Researcher: Which surface of the target does this binder cover?

Modeller: It lies across a beta-sheet face of a Myomesin-2-like protein from Euteleostomi, rich in serine and threonine, and reaches the neighbouring loops. All structures and binding effects here are computed predictions, not measurements.

Researcher: The target sequence is: FRSAAFAEKNRGRVVGGLPDVVTIMEEKSLSLTCTVWGEPTPEVSWFKNEQEVASNEHTTVTFEGGKFASMLINKVTPDDSGKYSINVRNKYGGEFVEITVSVYRQGEKIPEPKLGQPKTTAATPVPAKSPAPPAKTPT

The starting minibinder, 94 residues long, is: SEEEDAEMEREFGMPDEERNKATQLLMVLAQKLASGDPEAGEFILDRVIEQFGGDREKVLRFAKRIAKDFGPQQQRNIDKVIRAVKRAIRRQNQ

Predicted complex (target, then binder):
């Protein structure tokens, strides 16, 4: 039987090597490397914010030996933050795997988790002497 | 050291595209060695060595140089590559 089980077994997929989330300081280089599998050998595409990534002076994508997919981002900047994904696909199907990349500046606080809302400042009334400076909120 | 870095830049004078490709191959090797896949490791190591014209000493110097560009976790993975290249050098010298 050529079945749905055969197609599921042979479709393109990411076997491992990718994190869900990356937090990285600016000016460091980032390598996102994974192993892919599929029979026949899958095709691989990388995306940032739903736009396909092509190799250039800043970002290089490679696919070695039909198994090893990599994206190298040299000297990351805050503009490199975003939702990245790899699409791994052959004639039997494939999958999409997402990576969230957050780049922080030197001396900047590491971004807080967004879902739990950071503690608001509403708990402590502060007499308004002047407009709050944007830079100094002790936590 | 700074002397090794200066020699590395002079010695490697690669175009950016070629340098980036060599870096990516080395990072793939680092991941395969960290995951314990020796057949994939040997294949990729051969590809890395070939990228440097068979000169294993150049590969060693290059790996040491690029490790500084990455965070600590990926530096530790590159250390595995450095050890593998050192073994290849010793084997060649027998």
């Amino acid at each position: 039987f050529r079945s749905a089980a055969f197609a599921e077994k042979n479709r393109g997929r990411v076997v491992g090597g990718l994190p869900d989330v990356v937090t990285i300081m600016e000016e460091k280089s980032l390598s996102l490397t994974c192993t892919v599998w599929g029979e026949p050998t899958p095709e691989v595409s990388w995306f940032k914010n739903e736009q396909e990534v092509a190799s250039n002076e800043h970002t290089t994508v490679t696919f070695e030996g039909g198994k090893f997919a990599s994206m190298l981002i040299n000297k990351v900047t805050p503009d490199d933050s975003g939702k990245y994904s790899i699409n791994v696909r052959n004639k039997y199907g494939g999958e999409f795997v997402e990576i969230t990349v957050s780049v922080y500046r030197q001396g900047e606080k590491i971004p807080e988790p967004k879902l739990g809302q950071p503690k608001t400042t509403a708990a402590t009334p502060v007499p308004a002497k002047s407009p709050a400076p944007p830079a100094k909120t002790p936590t | 050291s700074e002397e090794e870095d200066a020699e590395m830049e002079r010695e490697f004078g690669m175009p950016d595209e070629e340098r980036n490709k060599a870096t990516q191959l080395l990072m793939v090797l680092a991941q395969k060695l960290a995951s314990g896949d020796p057949e994939a490791g040997e294949f990729i190591l051969d590809r890395v060595i070939e990228q440097f014209g068979g000169d294993r000493e150049k590969v060693l110097r290059f790996a040491k140089r690029i490790a500084k560009d990455f965070g600590p976790q990926q530096q530790r993975n590159i250390d595995k590559v450095i050890r593998a290249v050192k073994r290849a050098i010793r084997r060649q010298n027998q």

Binder Q24, on helix 2, touches target T60, T62, S70 and L72, with hydrogen bonds to T62 and the T60 backbone. Would swapping the start for the Q24A mutant improve our hit?

Modeller: Yes, a large predicted improvement, so Q24A becomes the current lead. Alanine touches only target L72, but binder A40 and F43 now meet target F68, and F43 also reaches G65. A smaller side chain may let the helices settle closer, outweighing the lost hydrogen bonds.

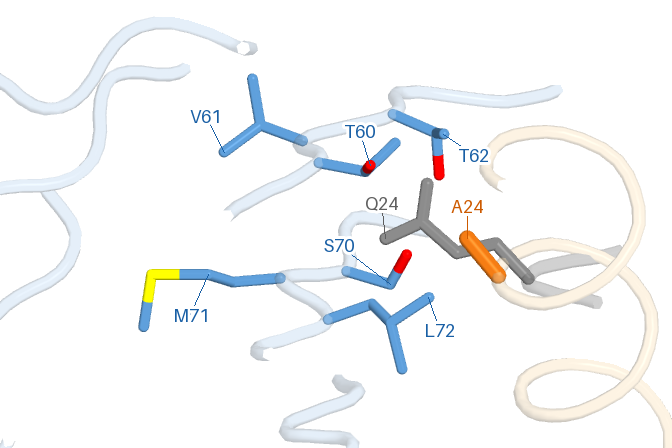
Q24A, with the old side chain gray, the new one orange, and target residues including T60, T62, S70 and L72 blue. These views use one predicted model apiece and draw its polar contacts as dashes; only those that persist from model to model count as bonds in the text.

Researcher: Binder N20, a turn earlier, rests on target T60 and hydrogen-bonds to N74. Is the N20T mutant worse at binding than the current lead?

Modeller: Yes, it is predicted to be far worse. Threonine keeps target T60 but loses N74, probably because its short, branched side chain lacks the reach.

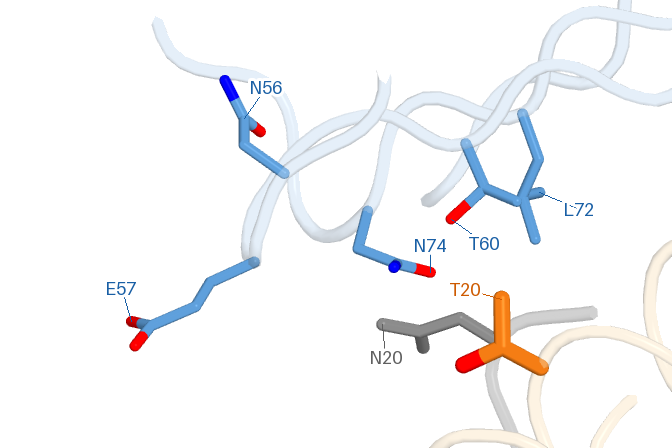
N20T beside target N56, E57, T60, L72 and N74.

Researcher: On helix 3, binder I44 leans on target F68. What happens to affinity with I44M?

Modeller: Predicted affinity rises, and I44M joins the current lead. Methionine touches target E64 as well as F68, while binder A24 gains target T60 and binder L25 gains target T62. The longer, flexible side chain probably fits this space better.

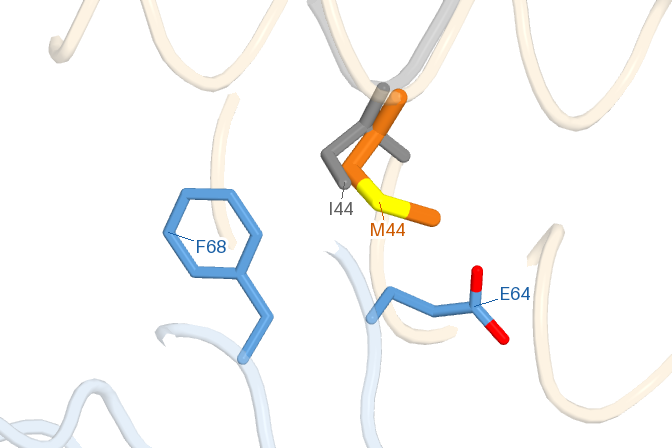
I44M beside target E64 and F68.

Researcher: Binder Q74, on helix 5, touches target S31 and hydrogen-bonds to its backbone. Would Q74Y bind any differently?

Modeller: Essentially no differently in the predictions, so Q74 stays. Tyrosine preserves both interactions and adds contact with target L30, to no evident benefit.

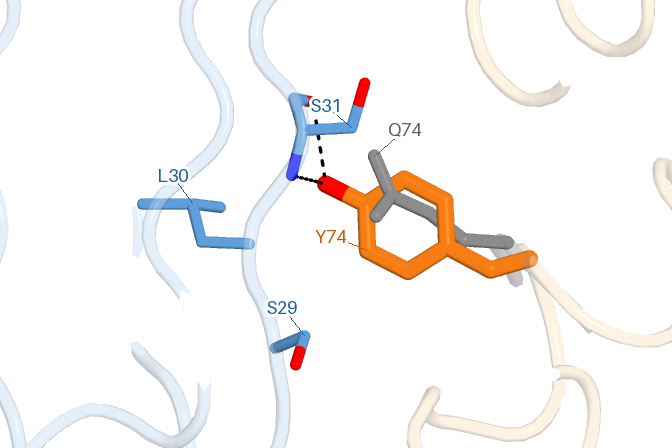
Q74Y beside target S29, L30 and S31.

Researcher: Binder V28, on helix 2, sits against target T33. Is V28R an improvement or a regression?

Modeller: A large predicted regression. The mutant cannot be placed reliably on the target, so its contacts are unknown. A long, charged arginine plausibly fails to fit where a compact valine meets the sheet.

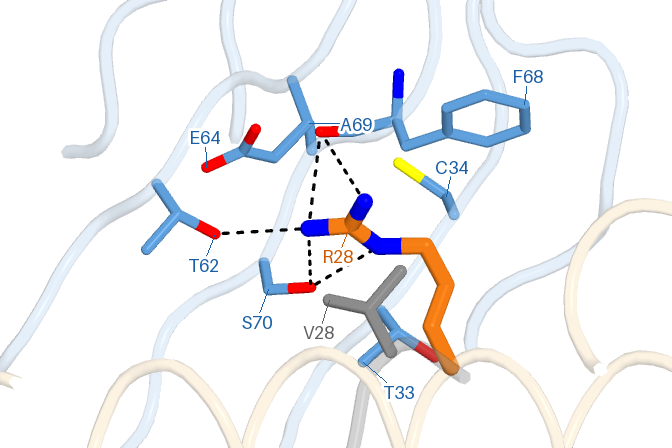
V28R among target residues including T33, T62, E64, F68 and S70.

Researcher: Further along that helix, binder K32 hydrogen-bonds to target T35 and lies against F68. How does K32A change affinity?

Modeller: It is expected to lower it. Alanine makes no lasting contact, and binder L25, Q31 and F43 each lose an interaction, although binder D37 gains a salt bridge to target K67. Lysine seems useful both for its polar tip and for the hydrocarbon stem against the aromatic ring.

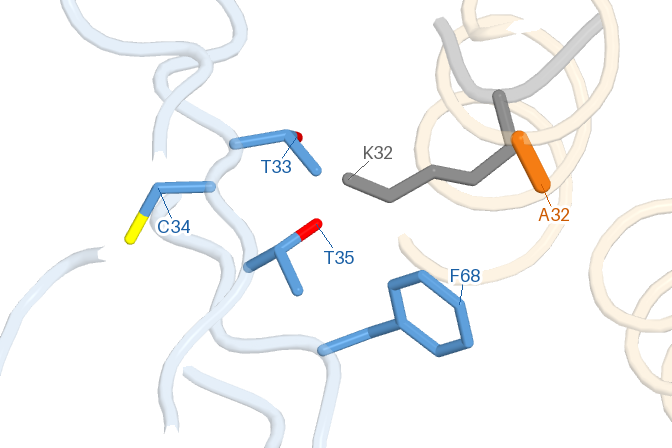
K32A beside target T33, C34, T35 and F68.

Researcher: Binder T23, on helix 2, touches target L72, while binder F43, on helix 3, covers target E64, G65 and F68. Would T23Y with F43I improve on the current lead?

Modeller: No, a severe predicted setback, with no dependable bound arrangement. Tyrosine might crowd the sheet, or isoleucine might lose the ring's packing, but neither replacement can be blamed separately.

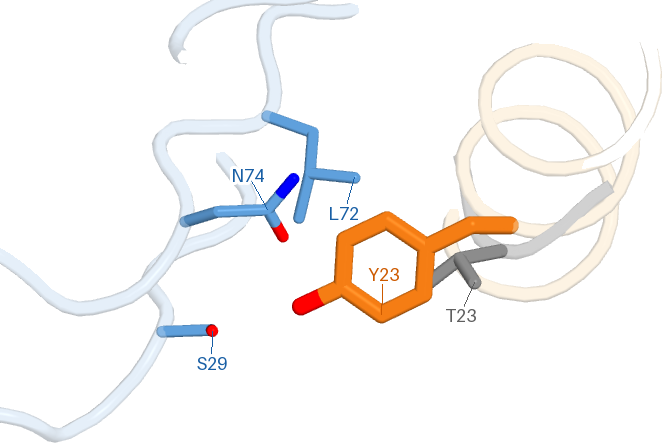
T23Y, with the mutant laid onto the earlier design's pose, near target S29, L72 and N74.

Researcher: Binder F70, in a loop, nestles against target S29, L30 and L72. Is F70L worse at binding?

Modeller: Yes, far worse as modelled. Leucine holds no consistent contact with the target. Being hydrophobic is apparently insufficient here without the reach and flat face of the ring.

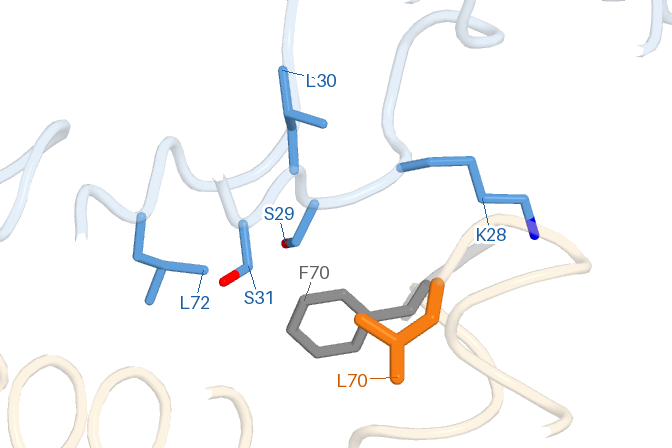
F70L beside target K28, S29, L30, S31 and L72.

Researcher: Binder D16 and E17, early in helix 2, have no stable target contacts. What happens to affinity with D16K and E17L together?

Modeller: Computed affinity rises, and both enter the current lead. K16 touches target E57, and L17 touches target N56 and E57, though binder Q31 loses its hydrogen bond to the target's T33 backbone. Removing negative charge near a glutamate may help, as may the added packing; the two replacements' shares are unresolved.

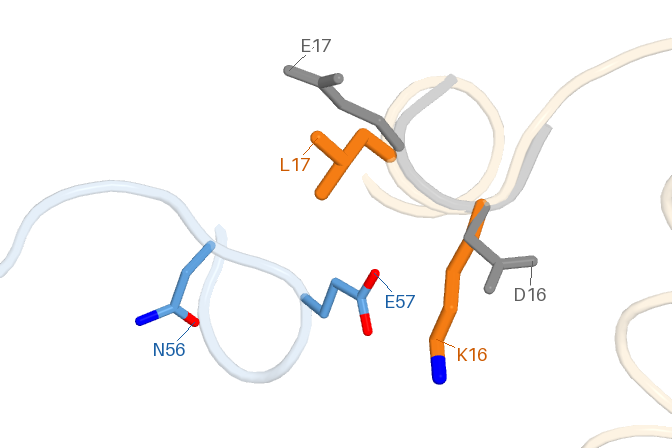
D16K and E17L beside target N56 and E57.

Researcher: Binder M27, on helix 2, touches target S31, and binder D69, on helix 4, shares a backbone-to-backbone hydrogen bond with target S29. Would M27L with D69N bind any differently?

Modeller: No, predicted binding is about the same, and neither is kept. Both contacts persist, and binder Q31 regains its bond to target T33. Leucine plausibly supplies similar nonpolar packing to methionine.

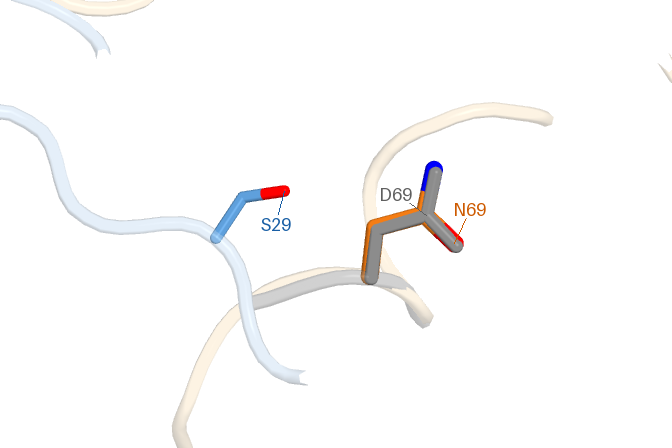
D69N beside target S29.

Researcher: In the current lead, binder N20 hydrogen-bonds to target N74 and the E57 backbone. Is N20H an improvement or a regression?

Modeller: Neither; it is modelled on par, so N20 stays. Histidine keeps the bond to target E57 and rests against N74. Binder Q31 gains bonds to the backbone of target G17 and T33, while binder E4 loses a salt bridge to target K75 and binder L17 leaves target N56. Asparagine and histidine both reach N74, which may distinguish them from threonine.

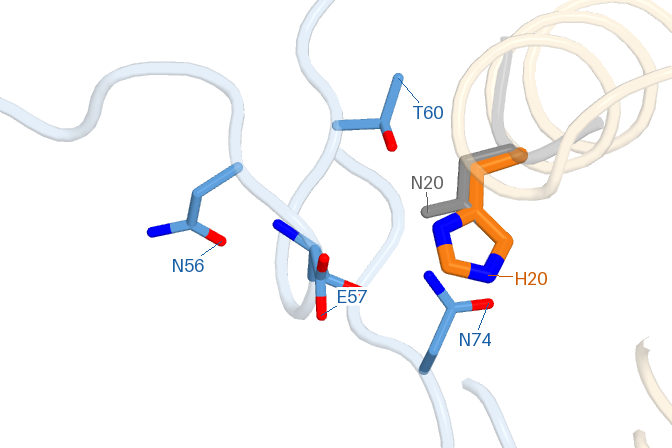
N20H beside target N56, E57, T60 and N74.

Researcher: Binder M27 touches target S31, and binder F70 now touches target S29 and L72. How does M27Y with F70T change affinity?

Modeller: It is predicted to lower it sharply. Y27 reaches target S31 and L72, but T70 has no lasting contact. Binder K68 and D69 lose backbone hydrogen bonds to target K28 and S29, and binder E4 loses its salt bridge. Given F70L, the missing ring is a likely cause, though M27Y may contribute.

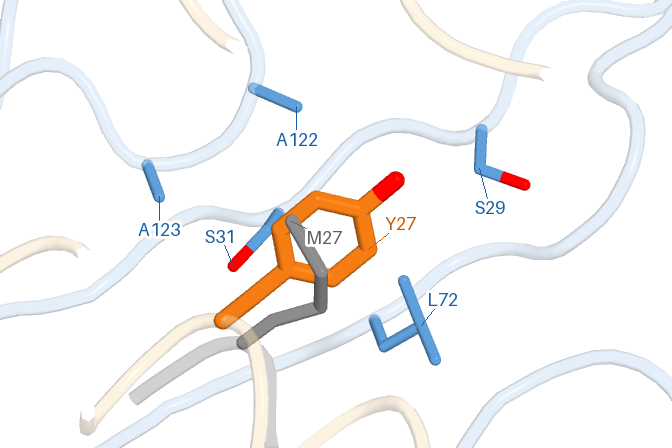
M27Y near target S29, S31, L72, A122 and A123.

Researcher: Binder A24 sits against target T60 and L72. Would restoring glutamine with A24Q improve the current lead?

Modeller: No, a predicted setback. Glutamine touches target T60, T62, S70, M71 and L72 and hydrogen-bonds to S70. Binder Q31 regains its bond to target T33, but binder L25 loses target T62. Despite its wider contacts, glutamine's bulk probably disturbs how the helix sits.

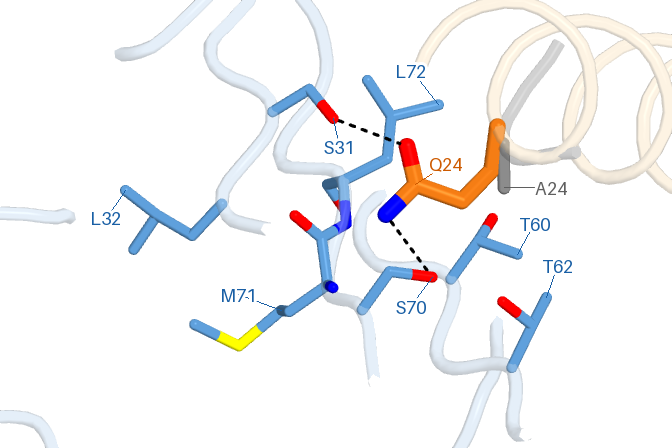
A24Q among target residues including T60, T62, S70, M71 and L72.

Researcher: Binder A40, on helix 3, touches target F68, and binder F70 lies on target S29 and L72. Is A40L with F70Y worse at binding?

Modeller: Yes, much worse in the predictions. L40 still touches target F68, while Y70 keeps target S29 but loses L72. The added hydroxyl may displace the ring, or leucine may crowd helix 3; this pair cannot separate them.

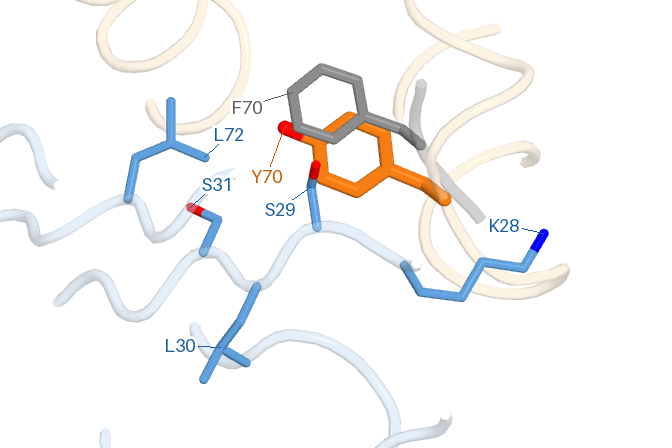
F70Y beside target K28, S29, L30, S31 and L72.

Researcher: Binder D69 pairs its backbone with that of target S29. What happens to affinity with D69N alone?

Modeller: Predicted affinity holds steady, and D69 stays. The hydrogen bond survives, presumably because it needs no particular side-chain charge.

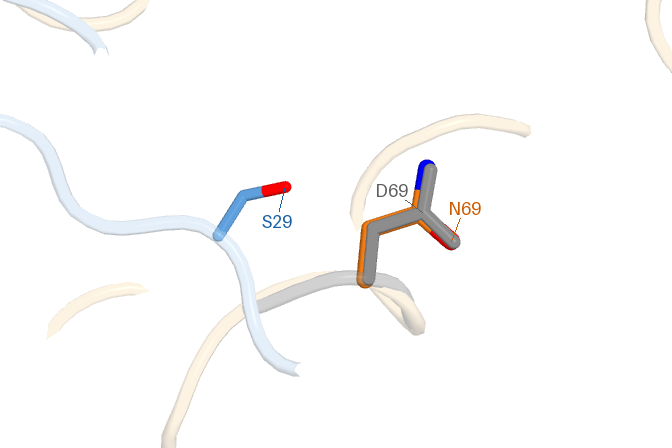
D69N beside target S29.

Researcher: Binder Q31, on helix 2, rests on target T33. Would Q31L bind any differently?

Modeller: Yes, more weakly, as modelled. Leucine also touches target T33, so the contacts do not explain the drop. It cannot make the hydrogen bond that glutamine forms in some mutants, but the current lead lacks that bond too.

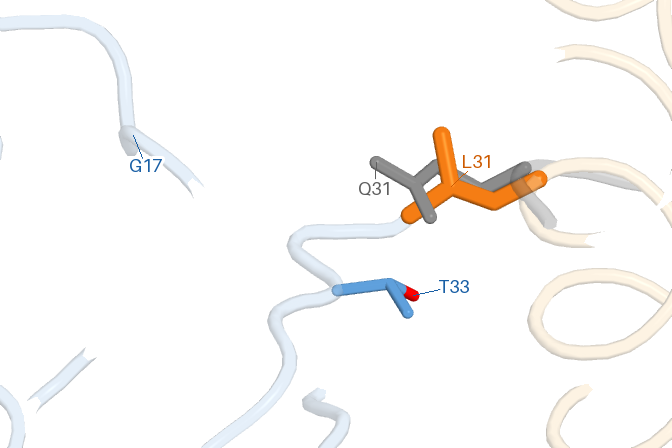
Q31L beside target G17 and T33.

Researcher: Which design ranks best overall?

Modeller: The one carrying D16K, E17L, Q24A and I44M, predicted to bind far better than the start. Its sequence is: SEEEDAEMEREFGMPKLERNKATALLMVLAQKLASGDPEAGEFMLDRVIEQFGGDREKVLRFAKRIAKDFGPQQQRNIDKVIRAVKRAIRRQNQ

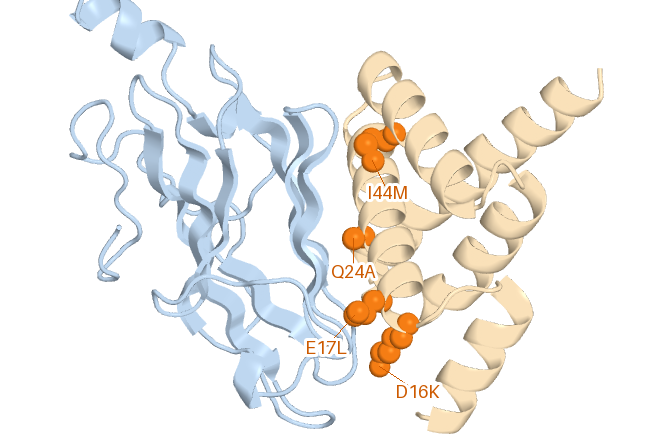
The whole final complex, with the target pale blue, the binder pale orange, and side chains that differ from the start as orange spheres.

Researcher: What does this target want from a binder?

Modeller: The predictions favor compact side chains where helix 2 meets the sheet: binder A24 against target T60 and L72, and binder V28 against target T33 and F68. They favor surrounding target F68 with binder A40, F43, a flexible M44 and the stem of K32, whose tip bonds to target T35. Binder position 70 does best as phenylalanine, against target S29 and L72.

Near the target's N56 and E57 loop, they favor binder K16 with L17 over two acidic residues, and asparagine or histidine at 20. Glutamine is preferred to leucine at binder position 31, while Q74Y and D69N, the latter with or without M27L, are tolerated. They disfavor glutamine at 24, arginine at 28, shorter side chains at 20 or 32, T23Y paired with F43I, and every mutant tried that gives up F70.